# Changing a minibinder against an actinomycete alpha/beta fold hydrolase

The target is an alpha/beta fold hydrolase from Actinomycetes, possibly a single domain of it.

Target sequence: MDASVEAFLTLGAGPHRHLKDVDPDVVDRLRRMATTTMSKHTAGEPDHVVPVRDTWERVGRIGVPVLAINGAADSPDHLAMAERLAGAVPRGRSMLIDGTAHYPNMERPDLFTKALEHFLHTL

Starting binder: DKDKDKDQVAVLTYDGKADRPVFSAYEITKEQAEKGDEPEPIPADVVLDDLPPSAALVVGPMSPPDDDPDGGIPPAAMDVLDQVADVLRRR

Co-folded model of the target and the binder:
Amino acid sequence: MDASVEAFLTLGAGPHRHLKDVDPDVVDRLRRMATTTMSKHTAGEPDHVVPVRDTWERVGRIGVPVLAINGAADSPDHLAMAERLAGAVPRGRSMLIDGTAHYPNMERPDLFTKALEHFLHTL
Amino acid sequence: DKDKDKDQVAVLTYDGKADRPVFSAYEITKEQAEKGDEPEPIPADVVLDDLPPSAALVVGPMSPPDDDPDGGIPPAAMDVLDQVADVLRRR
């Protein structure tokens, strides 16, 4: 097993769960996604992510409603970043989905979709 | 105005390992969702400075990974965007 793939799966479980506590279908999905991405990755390929300077100051200028959604079992560092980000945005909100970690949209698609529908309805 | 907030959603992801957020951002409209068009990556500068009238969903870091070697949308981000598209189509 590729150690990089196992690191991805560990993120999926979060620091408060074991991988066996995650729905096996979700684990299989994460494994396939990680394996496919790793097999395509080569040195020197373009990175479409462009670092933006002065990010924290610029986040404060986002004028649209923002919802941050995280799994309640995600790492404390990821939850803290999400909370800070939502707090820095003038119309920012955050929420947690219980029983999920790094991929709440995969573990509880029903709750993720419901939260999204509510967010868009209240704009 | 025909461009209502709830007809357009930006999805933002970020690198949770950086000492500051490094955004990847993607946009999908209700029209694109209904036609089956793929969402578009947007420059983070546009998202941070020039994002009206839309709503934004921030999901946590797309680890692993938020990169696609073909320059497309990472699978984990596409998964979220598919769910957003489904919601937009139902509105």
């Amino acid at each position: 097993m590729d150690a990089s793939v196992e690191a991805f799966l560990t993120l999926g479980a979060g620091p408060h769960r074991h991988l066996k506590d995650v729905d096996p279908d979700v684990v299989d999905r994460l494994r396939r996604m990680a394996t496919t991405t790793m097999s395509k990755h080569t040195a020197g390929e373009p990175d479409h992510v462009v670092p933006v300077r002065d990010t924290w100051e610029r986040v404060g200028r986002i004028g649209v409603p923002v919802l941050a959604i995280n799994g309640a079992a995600d790492s404390p560092d990821h939850l803290a970043m999400a909370e800070r980000l939502a707090g820095a945005v003038p119309r920012g909100r955050s929420m947690l989905i219980d029983g999920t970690a790094h991929y709440p949209n995969m573990e509880r698609p029903d709750l993720f979709t419901k939260a999204l529908e509510h967010f868009l309805h209240t704009l | 105005d025909k461009d209502k907030d709830k007809d357009q959603v930006a999805v933002l992801t970020y690198d949770g390992k950086a000492d500051r957020p490094v955004f990847s951002a993607y946009e999908i409209t209700k029209e694109q969702a209904e036609k089956g068009d793929e969402p578009e990556p947007i420059p983070a500068d546009v998202v941070l400075d020039d994002l009206p009238p839309s709503a934004a969903l921030v999901v946590g870091p797309m680890s692993p990974p938020d990169d696609d070697p073909d320059g497309g949308i990472p699978p984990a981000a596409m998964d979220v965007l598919d769910q957003v598209a489904d919601v937009l189509r139902r509105r």

Every structure and every shift in binding described here is predicted, not measured.

## Phe23Gln/Asp67Glu

Q: Is Phe23Gln/Asp67Glu predicted to compromise binding relative to the starting binder?

A: No, the mutant roughly matches it. Binder strand residue Phe23 lies against the target's Thr55, Val59 and Leu85, while loop residue Asp67 sits near the like-charged target Asp47. Neither replacement keeps a steady contact. Lost packing and eased repulsion may cancel, and the starting binder remains the current lead.

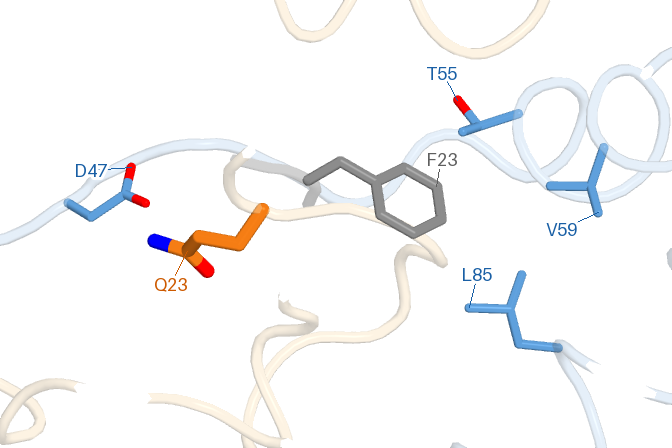
Phe23Gln with target Asp47, Thr55, Val59 and Leu85, showing the old side chain in gray, the new in orange and target residues in blue. In every panel, a dashed line is a polar contact in that particular model; a bond that most other predictions lack is treated as absent in the text.

## Asp67Phe/Asp79Glu

Q: After Asp67Phe/Asp79Glu, should the binder attach better than before?

A: Yes, it is predicted to attach better. Phe67 replaces the like-charge pairing with packing against target His41, His48 and Val49, plus a backbone hydrogen bond to His41. On a binder helix, Glu79 keeps the salt bridge to target Arg29 but gives up Asn105 and Met106. Neither change can be credited alone, and both enter the current lead.

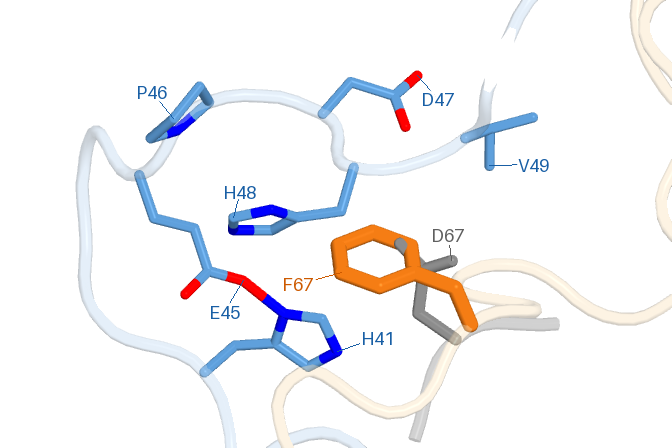
Asp67Phe with target His41, Asp47, His48 and Val49.

## Glu79Phe

Q: Is the modelled effect of Glu79Phe on affinity enhancing, neutral or detrimental?

A: Neutral. The salt bridge to target Arg29 gives way to a ring resting against Arg29, Met33, Asn105 and Met106. Broader packing apparently makes up for the charge pair. The current lead keeps Glu79.

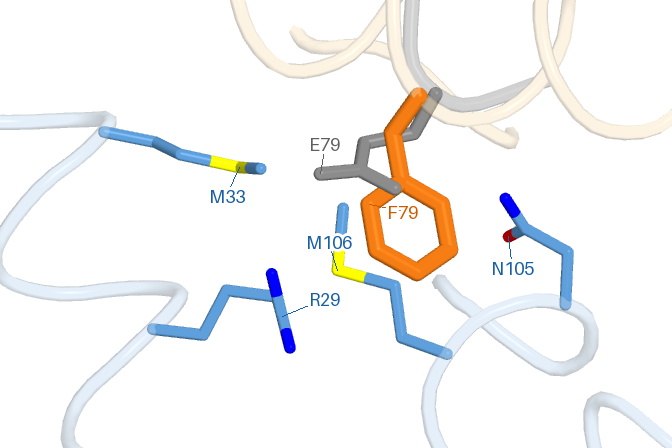
Glu79Phe with target Arg29, Met33, Asn105 and Met106.

## Gln83Lys

Q: What is the expected binding outcome of Gln83Lys?

A: Probably diminished binding. From the same binder helix, Gln83 hydrogen-bonds to both the backbone and side chain of target Asn105. Lysine touches target Pro109 and Phe112 but makes neither bond. An amide, which can both donate and accept, seems the better fit, and Gln83 stays.

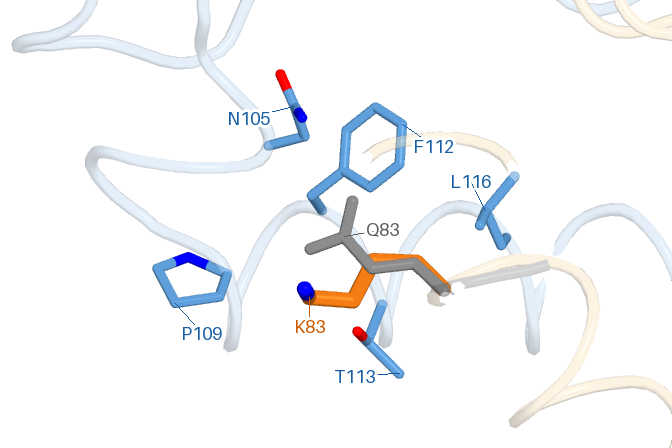
Gln83Lys with target Asn105, Pro109 and Phe112.

## Ala76Thr

Q: Is the computed effect of Ala76Thr on affinity positive, negative or null?

A: Essentially null. Also on that helix, Ala76 only grazes target Met33 and Tyr103. The larger threonine settles against target Phe8 and Tyr103, but the extra contact brings no clear gain and is not carried forward.

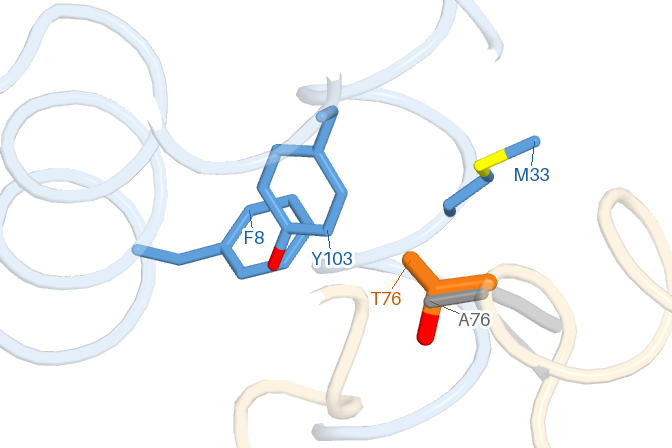
Ala76Thr with target Phe8, Met33 and Tyr103.

## Gly16Gln/Met62Tyr

Q: Does Gly16Gln/Met62Tyr compromise predicted binding relative to the current lead?

A: No, it about matches it. Both are binder loop positions, and Gln16, like the glycine, only skims target His78 and Met81. Where Met62 brushed target His102 and Tyr103, tyrosine hydrogen-bonds to the Ile69 backbone and meets Pro104 and Phe112. Binder Pro21 meanwhile leaves target Thr55 and Trp56, perhaps offsetting that gain. Neither change is kept.

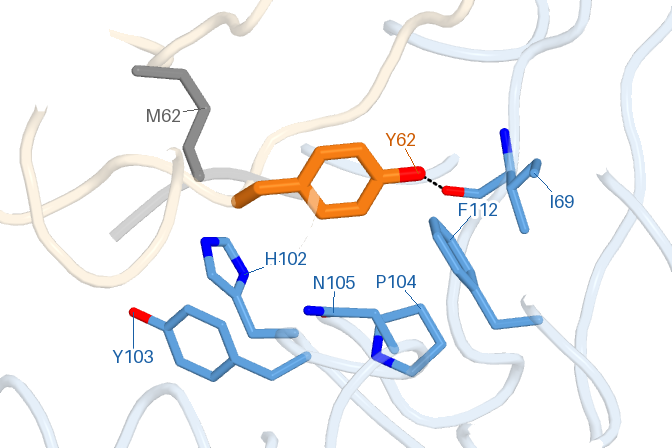
Met62Tyr with target Ile69, His102, Tyr103, Pro104 and Phe112.

## Ser24Met

Q: Would you expect the binder to attach better after Ser24Met?

A: No, it is predicted to attach about as before. Neither side chain at this binder strand position holds a steady target contact, so the added hydrophobic length seems to find no partner. Ser24 stays.

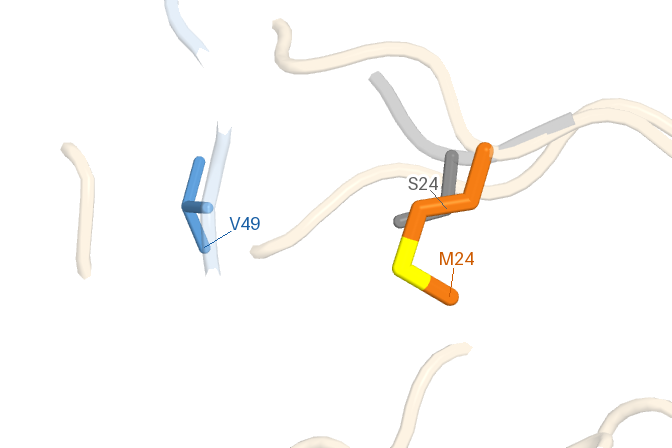
Ser24Met with target Val49.

## Gly60Val

Q: How would you classify the predicted effect of Gly60Val on affinity: enhancing, neutral or detrimental?

A: Enhancing. Gly60, in the binder strand that pairs with a target strand, makes only glancing contact with target Ile69. Valine reaches target Phe112. It plausibly fills a hydrophobic gap, and its branched side chain suits a strand better than flexible glycine does. Val60 joins the current lead.

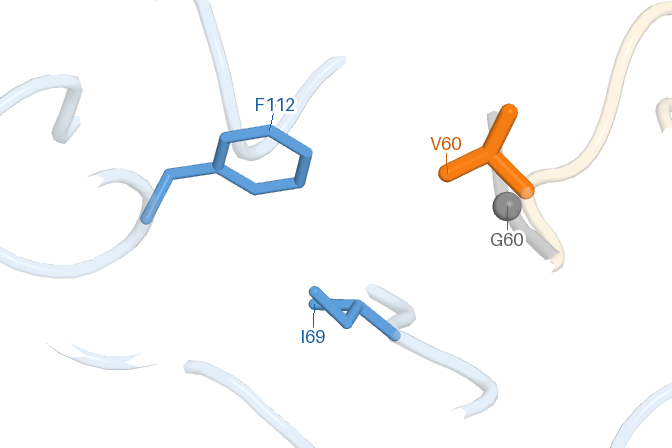
Gly60Val with target Ile69 and Phe112.

## Pro41Val

Q: What binding outcome is expected from Pro41Val?

A: Probably improved binding. Neither residue at this binder loop position steadily touches the target, so direct contacts do not explain it. Elsewhere, binder Met62 gains a backbone hydrogen bond to target His102, and binder Ser63 bonds to and rests against target Tyr103. Removing proline's constraint may let the binder settle differently. Val41 is carried forward.

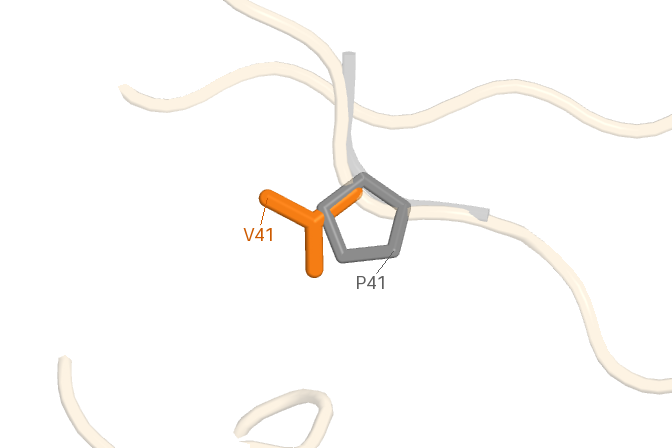
Pro41Val, with no target residue near enough to draw.

## Pro61Tyr/Met62Gln

Q: Is the modelled effect of Pro61Tyr/Met62Gln on affinity positive, negative or null?

A: Negative. At the end of the pairing strand, Tyr61 keeps proline's contacts with target His78 and His102 and hydrogen-bonds to both. However, Gln62 loses its backbone bond to His102, and binder Tyr14 loses its bonds to target Asn70 and His78. The new ring may displace Tyr14, though the two changes are not tested apart. Both are dropped.

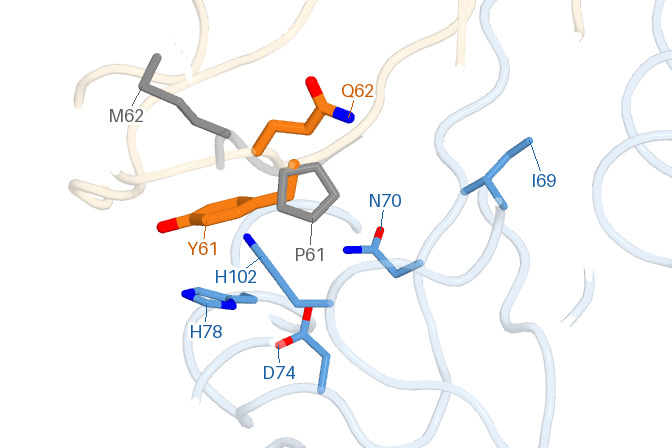
Pro61Tyr/Met62Gln with target Asn70, His78 and His102.

## Val59Glu/Val80Leu

Q: Is Val59Glu/Val80Leu predicted to compromise binding relative to the current lead?

A: Yes, severely. Binder Val59 lies against target Ala68 and forms backbone hydrogen bonds with Leu67 and Ile69. Glutamate preserves those bonds but puts a charge among target Val66, Ala68 and Leu85. On the helix, Leu80 touches target Phe112 as valine did. Burying a carboxylate is the likelier cause, although this mutant cannot prove it. Both valines stay.

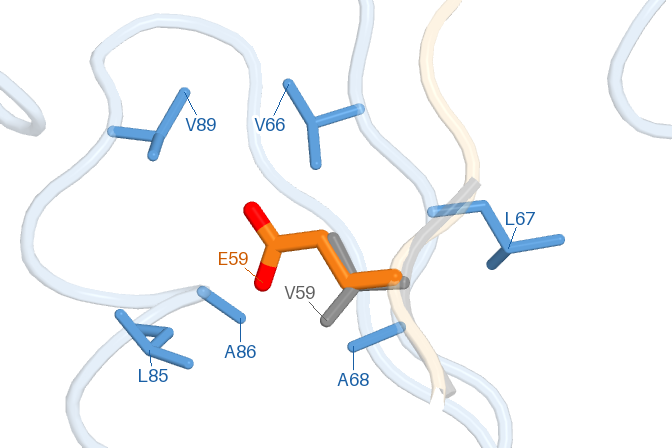
Val59Glu with target Val66, Leu67, Ala68 and Leu85.

## Asp15Phe

Q: Could you say whether the binder should attach better after Asp15Phe?

A: No, it is predicted to attach less well. Binder strand residue Asp15 hydrogen-bonds to target His78. Phenylalanine cannot, and lies against target Val49 instead, while binder Pro61 also loses His78. The hydrophobic contact seems a poor exchange for the polar one, so Asp15 remains.

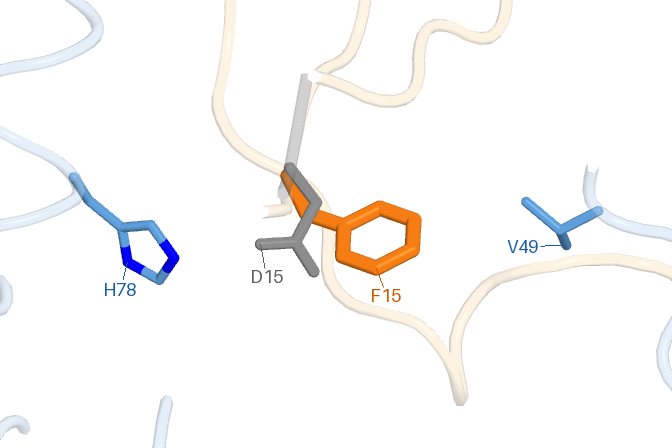
Asp15Phe with target Val49 and His78.

## Ser63Arg

Q: Would you class the computed effect of Ser63Arg on affinity as enhancing, neutral or detrimental?

A: Detrimental. Arginine gives up serine's hydrogen bond and packing with target Tyr103 and reaches target Leu11. Its binder neighbours Met62, Pro64 and Pro65 lose their contacts with target His102, Leu11 and Thr37, respectively. The long, charged side chain probably unseats this loop. The current lead retains Ser63.

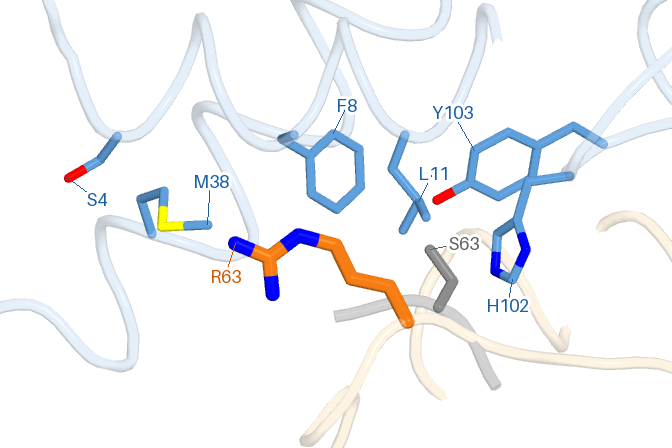
Ser63Arg with target Leu11, His102 and Tyr103.

## Val84Tyr

Q: What is the expected outcome of Val84Tyr for binding?

A: Probably diminished binding. On the binder helix, Val84 meets target Leu116, and tyrosine extends to Leu120 as well. But binder Val9 loses Leu120, and hydrogen bonds from binder Asp15 and Ala18 to target His78 and Trp56 disappear. The ring may crowd out existing contacts, and Val84 stays.

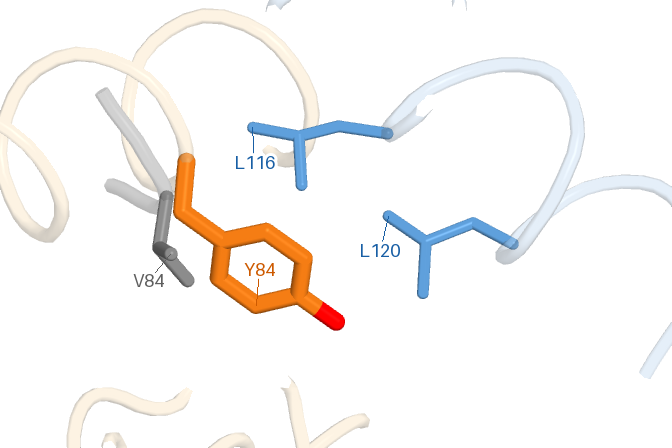
Val84Tyr with target Leu116 and Leu120.

## Val47Thr

Q: Is the predicted effect of Val47Thr on affinity positive, negative or null?

A: Strongly negative. Val47, on another binder helix, hardly reaches target Ile62, and threonine has no steady target contact, so local contacts cannot explain so large a drop. Binder Asp15, Ala18 and Pro21 lose their holds on target His78, Trp56 and Thr55, though other contacts form. Swapping a methyl for a hydroxyl may disturb the binder's own packing. The change is dropped.

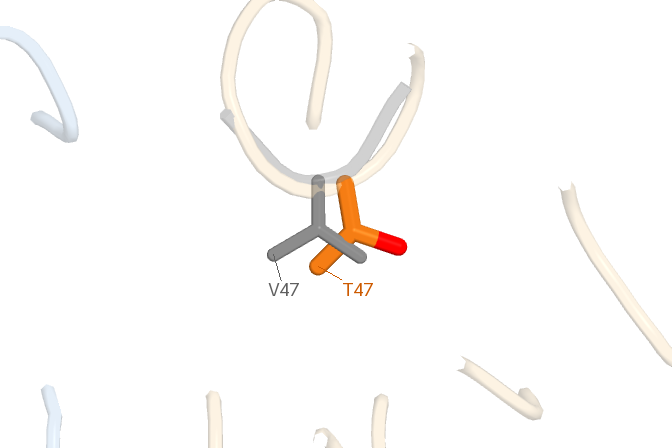
Val47Thr, with no target residue within drawing range.

## Val80Arg

Q: Does Val80Arg compromise modelled binding relative to the current lead?

A: Yes, it does. Binder Val80 sits against target Phe112, whereas arginine leaves that ring for target Tyr103 and Asn105. Binder Ser63 also stops packing against Tyr103. A long, charged side chain seems ill suited to this hydrophobic spot, so Val80 is retained.

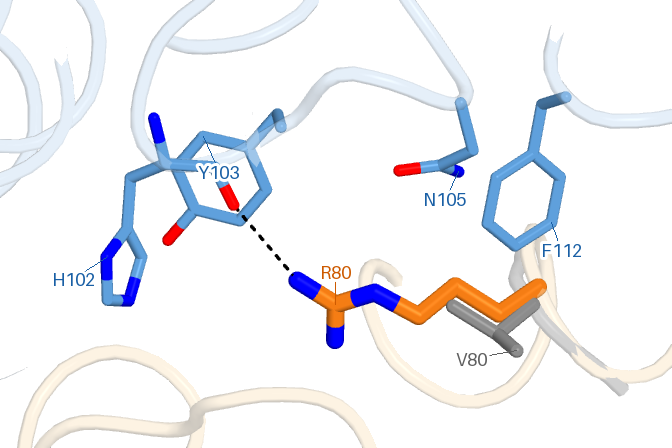
Val80Arg with target Tyr103, Asn105 and Phe112.

## What this target wants from a binder

The best design carries Pro41Val/Gly60Val/Asp67Phe/Asp79Glu. It is predicted to bind far better than the starting binder, with a confidently modelled interface, although Phe67 holds no steady target contact in this last model.

Final binder: DKDKDKDQVAVLTYDGKADRPVFSAYEITKEQAEKGDEPEVIPADVVLDDLPPSAALVVVPMSPPDFDPDGGIPPAAMEVLDQVADVLRRR

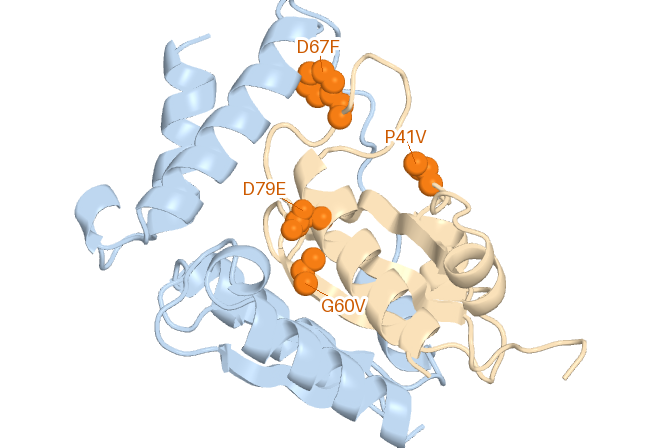
The final complex, with the target in pale blue, the binder in pale orange and side chains that differ from the start as orange spheres.

The predictions favor a binder strand whose Leu57 and Val59 pair with the target backbone at Pro65, Leu67 and Ile69. Around it they favor compact hydrophobic side chains: binder Val59 against target Ala68, Val60 and Val80 against Phe112, and Val84 against Leu116.

They also favor well-placed polar groups: binder Tyr14 and Asp15 at target His78, a small Ser63 at Tyr103, and the Gln83 amide at Asn105. Salt bridges to target Arg29, Lys40, Arg58 and Glu117 complete the modelled interface, though binder position 79 does about as well with phenylalanine as with glutamate.

The predictions argue against charge at binder position 80 and probably 59, long basic side chains at 63 and 83, and large rings at 15 and 84. Positions with little target contact matter too, with valine favored over proline at 41 and over threonine at 47.